Researcher: The target is a bacterial HTH lysR-type domain-containing protein: MDIPFTLRQIQYFQAAASAGSIAAAAKHMNITPTALALALDELEKQLGLTLILRRKGRGVVLTSDGQRILEKSEDLIGSS

The starting antibody Fv, numbered sequentially along each chain, is: VH: EVKLLESGPGLVAPSESLSITCTISGFSLTDYPVSWIRQPPGKGLEWLGVIRPDGSTSFNSLFKSRLSITRDNSKSQVFLEMDSLQTDDTAMYYCAKLLPNGTLDYWGQGTSVTVSS VL: EIVMTQSPKFMSTSIGDRVNITCKATQNIFLGFTWYQQKPGQSPQALIFLIFAHRTGVPARFTGSGSGTDFTLTINNVKSEDLADYFCLQSFSSLLTFGSGTKLEIK

Backbone model:
């Protein structure tokens, strides 16, 4: 069974969570905000979870599942 | 509505072959893998194998010499075939939809197979 | 092959109790871990996926925890409808493996 997400998708999620916004994360990762948003949408689809809520003017807010995935993803990235 | 339904022979003589059909609705075999699982009476679950959207398969190593999984996408059917049955192959046989996150999300009701002379 | 060692094999408990069921993997399986519930006479159903995530309709009194190789299903405030067999599954490998199962009975 393949892992249901790529390391790149996880890195984009970590950047969004850290920066608090998709736009700031996209700038840091040298991609467009649209490309980062699409990557996060695909990550959520693959996991079957909602990880972030996007509010106009508010940026990125993690769901409880998002916080749990963030915590576990640090082990995943650190190990690879 | 996602549904899976197993249909099998019920009773099989020792050394004969088993053929079970899983008929699905509510999703496409080109979008999601389907796994086969069995459960001997009063015992745990044994994963048998999977067929993926691209047609590739993987099998439990204990059974792979005896197993074949095929499908007919146009009929929304997956087929399990197992050769050289013995009495310890008596079990409930299930098919289940496999999600990208590794969850067996929807299961059929199962079909009972008894191997007896 | 990744072996999942599940314990206990059998547990008898009372309504209102807290129950822990464990699975240990022979190697790191990352997030590829799911708990299943099988009530008498029924097919198994996914309960907790990705170690901690609830499938739709699963009561909050069920929680999944753990990481790497050690995983726990906790049932708080056990109810009579929790009478079932519980199984863990690893899906990190393309060769999926189940734990041996835990039969939960209510005294």

Modeller: All structures and binding effects here are computed predictions, not experimental measurements.

Researcher: What happens with VL Phe52 to Tyr and VL Ser93 to Val?

Modeller: The variant is predicted to bind far worse. In the parent sequence, Phe52 in CDR-L2 rests against the target's Asp65, Arg68, Ile69 and Lys72, while Ser93 has no stable contact. The variant cannot be placed reliably. An added hydroxyl may fit poorly on that helical surface, though the valine could also contribute.

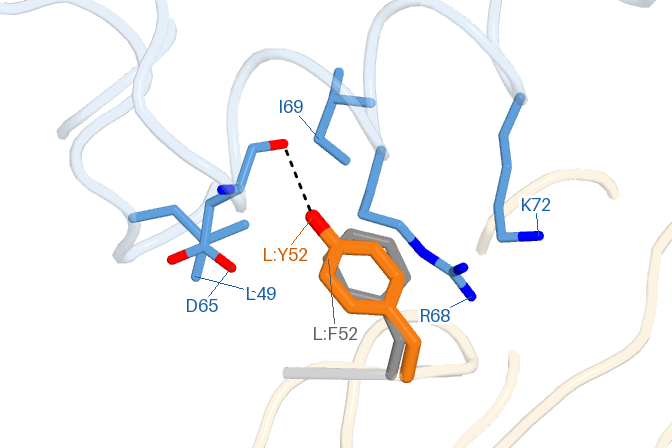
VL Phe52 to Tyr near target Asp65, Arg68, Ile69 and Lys72, with the old side chain gray, the new one orange and target residues blue. Each close-up shows one of several predicted models, with close polar atoms joined by dashes; the discussion ignores those that don't recur across predictions.

Researcher: And VL Phe49 to Tyr with VL Phe52 to Leu?

Modeller: The predicted effect is strongly negative. Phe49, a framework residue, normally lies against target Leu49, but no dependable complex emerges here. Tyrosine brings polarity to a nonpolar contact, and leucine lacks the broad face of Phe52. Either could be costly.

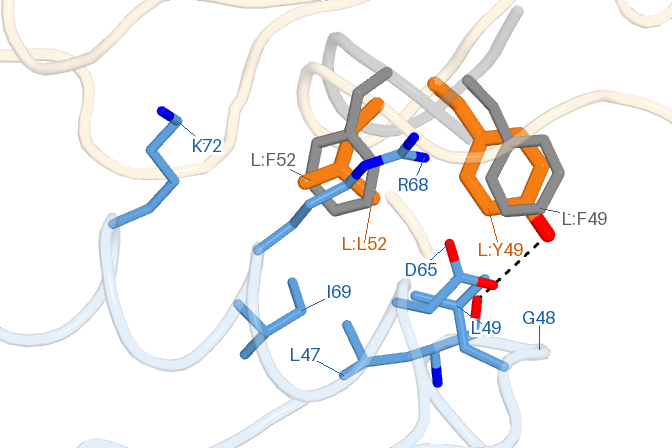
VL Phe49 to Tyr and Phe52 to Leu, with target Leu49, Asp65, Arg68, Ile69 and Lys72.

Researcher: What about VL Phe30 to Leu and VL Phe92 to Pro?

Modeller: This ranks higher and becomes the parent sequence. In CDR-L1, Leu30 keeps the contact with target Leu76 and adds Ile3 and Ser79. In CDR-L3, Phe92 touches target Ile3, whereas Pro92 meets Asp2. Smaller side chains may let both loops settle around the target's N-terminus, but their contributions cannot be separated.

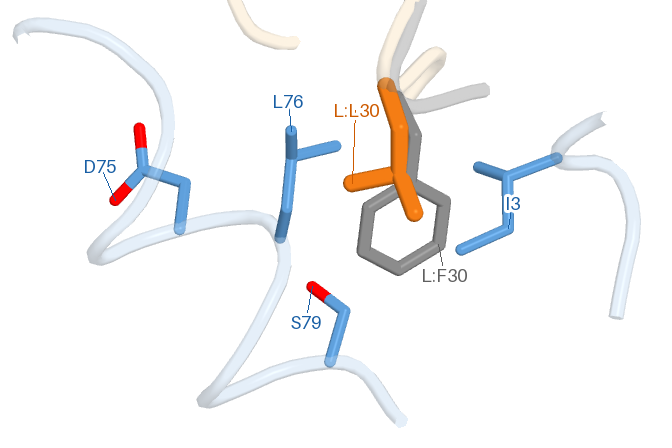
VL Phe30 to Leu beside target Ile3, Leu76 and Ser79.

Researcher: How does VH Asn101 to Gln fare with VL Phe49 to Val?

Modeller: It is predicted to weaken binding greatly. Asn101 in CDR-H3 sits against target Leu47 and hydrogen bonds to its backbone, while Phe49 covers target Leu49. The variant's position is uncertain, so I can only infer that glutamine is too long for that bond, valine too short for that contact, or both.

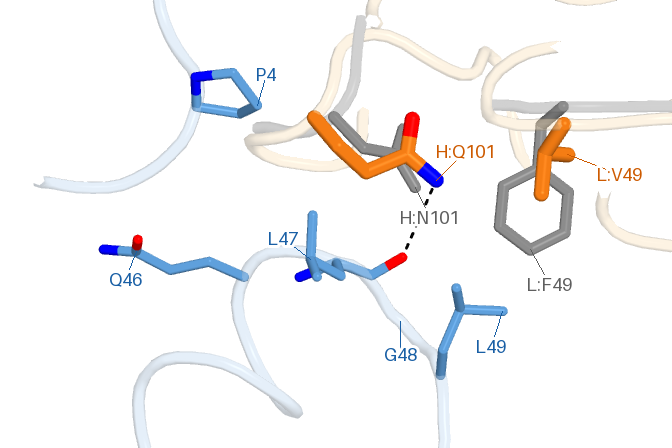
VH Asn101 to Gln and VL Phe49 to Val near target Leu47 and Leu49.

Researcher: What of VL Leu31 to Ile with VL Gly32 to Met?

Modeller: The predicted effect is strongly positive, and both changes enter the parent sequence. Leu31 contacts target Phe5, Ile69 and Leu76, while Ile31 leans on Lys72 and Leu76. Gly32 has no lasting contact, but Met32 reaches target Pro4. That added nonpolar surface is a plausible benefit, although the isoleucine may matter too.

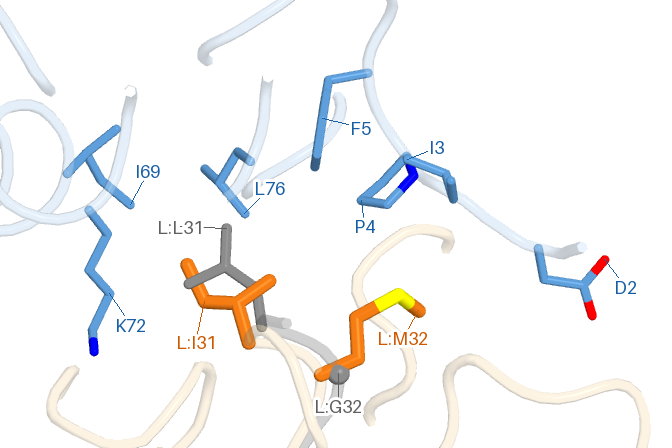
VL Leu31 to Ile and Gly32 to Met among target Pro4, Phe5, Ile69, Lys72 and Leu76.

Researcher: Suppose we take VH Asn101 to Gly and VL Phe49 to Asn.

Modeller: That ranks far lower, with no trustworthy binding arrangement. Glycine removes the side chain that bonds to target Leu47, and asparagine puts a small polar group where Phe49 lies over target Gly48 and Leu49. Both probably loosen the hold on this stretch.

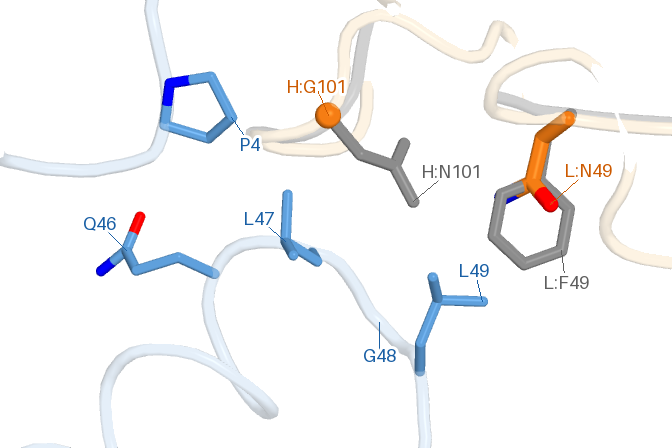
VH Asn101 to Gly and VL Phe49 to Asn beside target Leu47, Gly48 and Leu49.

Researcher: And VL Phe49 to Met with VL Ile51 to Asp?

Modeller: Predicted binding is much worse. The parent sequence has Phe49 on target Gly48 and Leu49, and Ile51 on target Lys72, but the variant finds no convincing placement. Aspartate might seem a natural partner for lysine, yet isoleucine probably uses the lysine's hydrocarbon stem. Flexible methionine may also be a poor substitute for the ring.

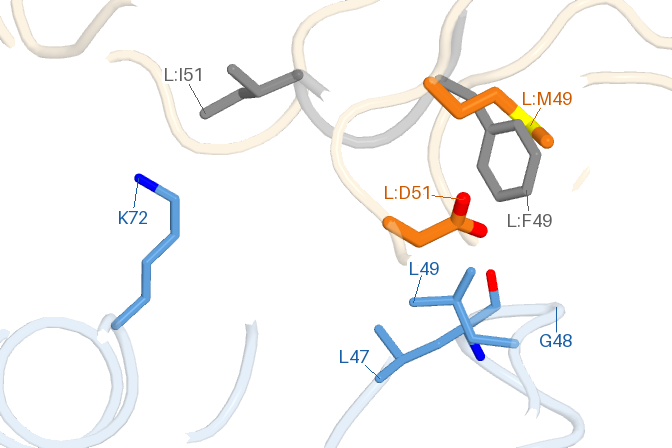
VL Phe49 to Met and Ile51 to Asp, overlaid on the parent sequence's pose, with target Gly48, Leu49 and Lys72.

Researcher: What do VH Pro100 to Ala and VL Leu30 to Ile do?

Modeller: They are predicted to weaken binding. Ala100, like the proline, only grazes target Pro4 and Gln46. Ile30 retains target Ser79 and adds Leu76, but neighbouring VL Ile31 loses target Lys72. That loss, or a more flexible CDR-H3 without proline, may outweigh the gain.

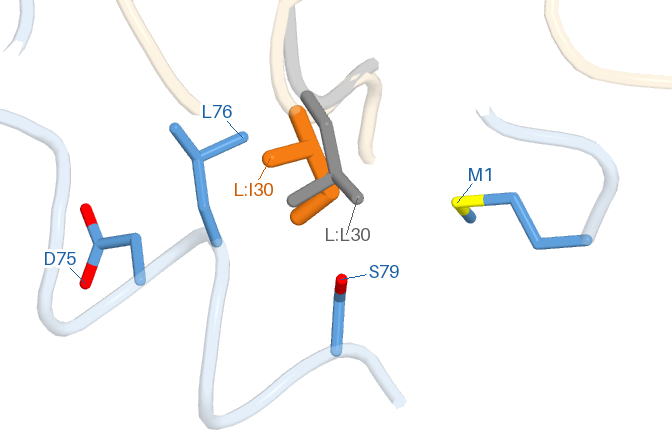
VL Leu30 to Ile near target Leu76 and Ser79.

Researcher: How about VL Met32 to Phe and VL Pro92 to Phe?

Modeller: The variant ranks lower. Phe32 extends the contact from target Pro4 to Ile3 and Phe5, and the backbone hydrogen bond at VL 92 moves from target Asp2 to Met1. The contacts do not explain the decline, though the rings may crowd the target's N-terminus.

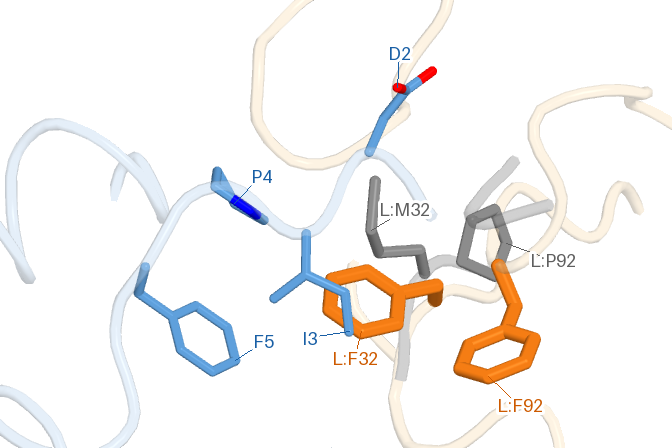
VL Met32 to Phe and Pro92 to Phe with target Asp2, Ile3, Pro4 and Phe5.

Researcher: What follows from VH Pro100 to Thr and VH Asn101 to His?

Modeller: The predicted effect is markedly negative. Thr100 gains a hydrogen bond to the backbone of target Gln46, while His101 still touches target Leu47 but loses the bond to it. In VL, Asn28 gains a bond to target Ser79, Leu30 moves from Ser79 to Ile3, and Ile31 picks up Phe5. These gains apparently cannot offset losing the asparagine's bond, the proline's rigidity, or both.

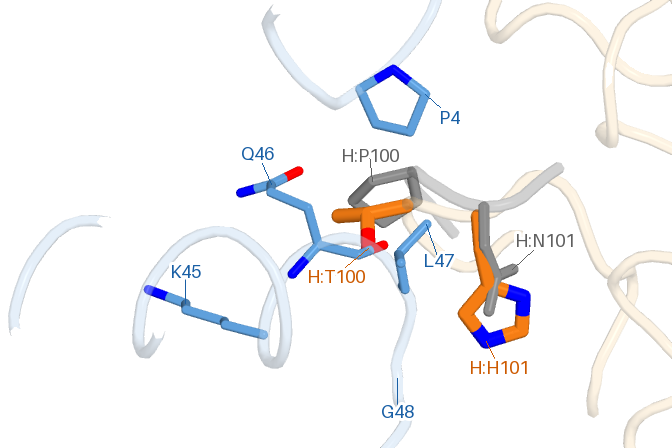
VH Pro100 to Thr and Asn101 to His beside target Gln46 and Leu47.

Researcher: And VL Ile29 to Val with VL Phe33 to Leu?

Modeller: This is predicted to bind better, so it becomes the parent sequence. Neither position holds a steady target contact before or after. Nearby, VL Asn28 gains a hydrogen bond to target Ser79 as Leu30 leaves it, and Ile31 adds target Phe5. Smaller supporting residues may reposition CDR-L1, though similar shifts appear in the preceding variant and cannot be the whole explanation.

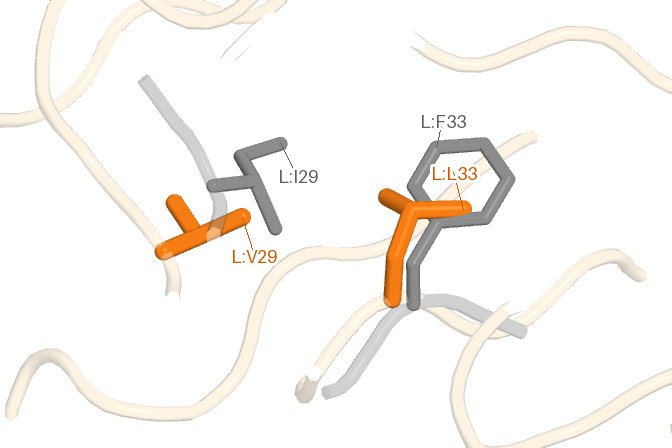
VL Ile29 to Val and Phe33 to Leu, with no target residue near enough to draw.

Researcher: What about VH Asp54 to Gly and VL Leu95 to Glu?

Modeller: Predicted binding is about unchanged, and the parent sequence stays. These positions, in CDR-H2 and CDR-L3, do not consistently touch the target in either form, which may explain the tolerance. VH Asn101 gains a backbone-to-backbone hydrogen bond with target Gln46, without evident benefit.

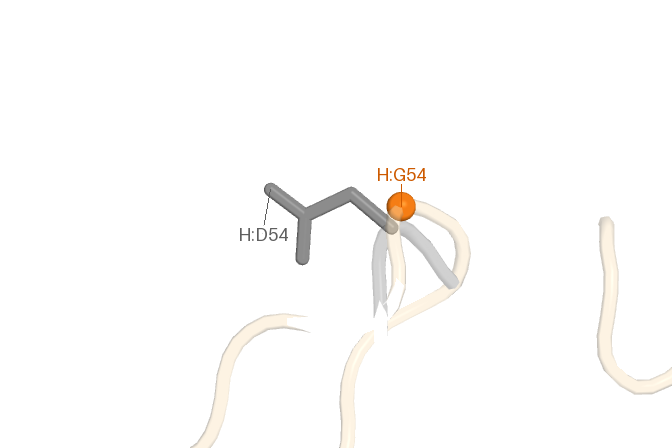
VH Asp54 to Gly, with no target residue within drawing range.

Researcher: How do VH Pro100 to Leu and VL Ile31 to Phe compare?

Modeller: They rank far lower. Pro100 rests on target Gln46, whereas Leu100 merely brushes it and Pro4. Phe31 keeps target Phe5, Lys72 and Leu76 and adds Ile10 and Ile69, but VL Asn28 loses its bond to target Ser79. The ring may displace CDR-L1, and losing proline may unsettle CDR-H3.

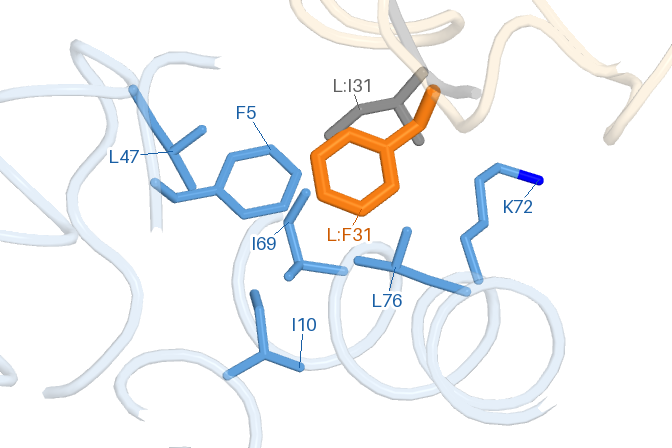
VL Ile31 to Phe among target Phe5, Ile10, Ile69, Lys72 and Leu76.

Researcher: What happens with VL Leu50 to Asn and VL Pro92 to Met?

Modeller: The pair is predicted to weaken binding sharply. Leu50 normally nestles against target Leu47 and Leu49, while Pro92 only skims target Met1. The variant cannot be positioned with confidence. A polar amide against those leucines is the likelier problem, although proline may also help shape CDR-L3.

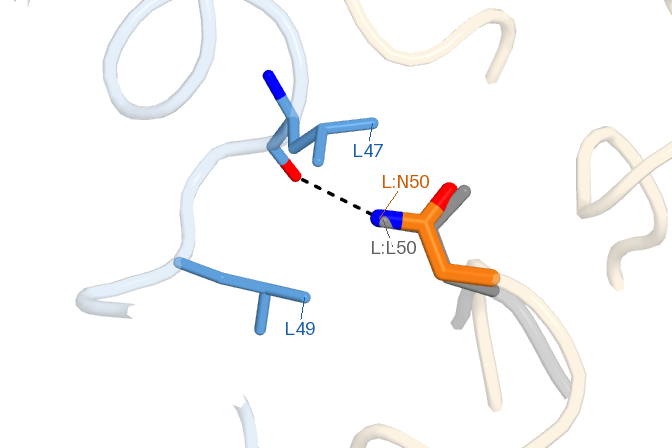
VL Leu50 to Asn next to target Leu47 and Leu49.

Researcher: And VL Phe52 to Ser with VL Ser93 to Asp?

Modeller: That is predicted to bind far worse, with no reliable complex. Serine is probably too small to cover target Asp65, Arg68, Ile69 and Lys72 as Phe52 does. Ser93 hardly reaches target Met1, but a new charge there could contribute.

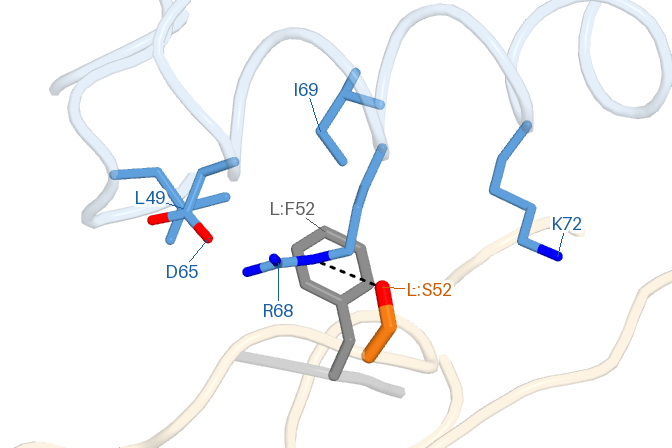
VL Phe52 to Ser facing target Asp65, Arg68, Ile69 and Lys72.

Researcher: Which design is best overall?

Modeller: The one carrying VL Val29, Leu30, Ile31, Met32, Leu33 and Pro92, with VH unchanged. It ranks far higher than the start, and its interface is confidently predicted: VH: EVKLLESGPGLVAPSESLSITCTISGFSLTDYPVSWIRQPPGKGLEWLGVIRPDGSTSFNSLFKSRLSITRDNSKSQVFLEMDSLQTDDTAMYYCAKLLPNGTLDYWGQGTSVTVSS VL: EIVMTQSPKFMSTSIGDRVNITCKATQNVLIMLTWYQQKPGQSPQALIFLIFAHRTGVPARFTGSGSGTDFTLTINNVKSEDLADYFCLQSPSSLLTFGSGTKLEIK

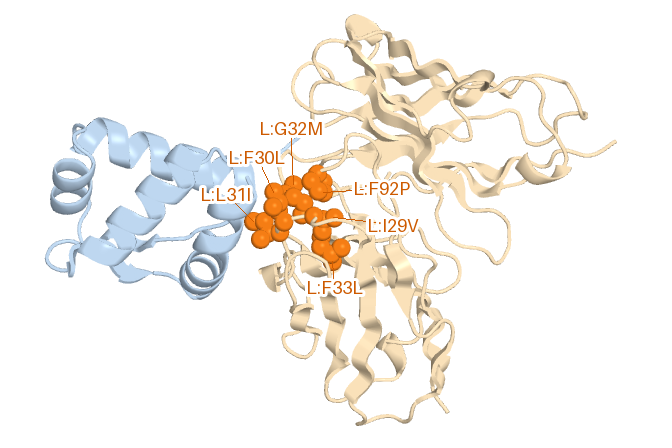
The final complex, with the target pale blue, the binder pale orange and side chains differing from the start as orange spheres.

Researcher: So what does this target want from a binder?

Modeller: The predictions favor a largely nonpolar VL surface. Phe49 and Leu50 cover the target's Leu47 and Leu49 patch, while Ile51 and Phe52 lie on the helix around Lys72, a residue that also hydrogen bonds to the VL Gly66 backbone. CDR-L1 does best with aliphatic Leu30, Ile31 and Met32 against target Ile3, Pro4, Phe5 and Leu76, supported by Val29 and Leu33, with Asn28 bonding to Ser79. Proline is favored at VL 92. VH supplies rigid Pro100 at target Gln46 and the short amide of Asn101 for the backbone of target Leu47.

The predictions argue against polar substitutions at VL 49 to 52, replacing either phenylalanine there, aromatic rings at VL 30 to 32, and altering VH 100 or 101. Because every change comes paired with another, these preferences remain inferences.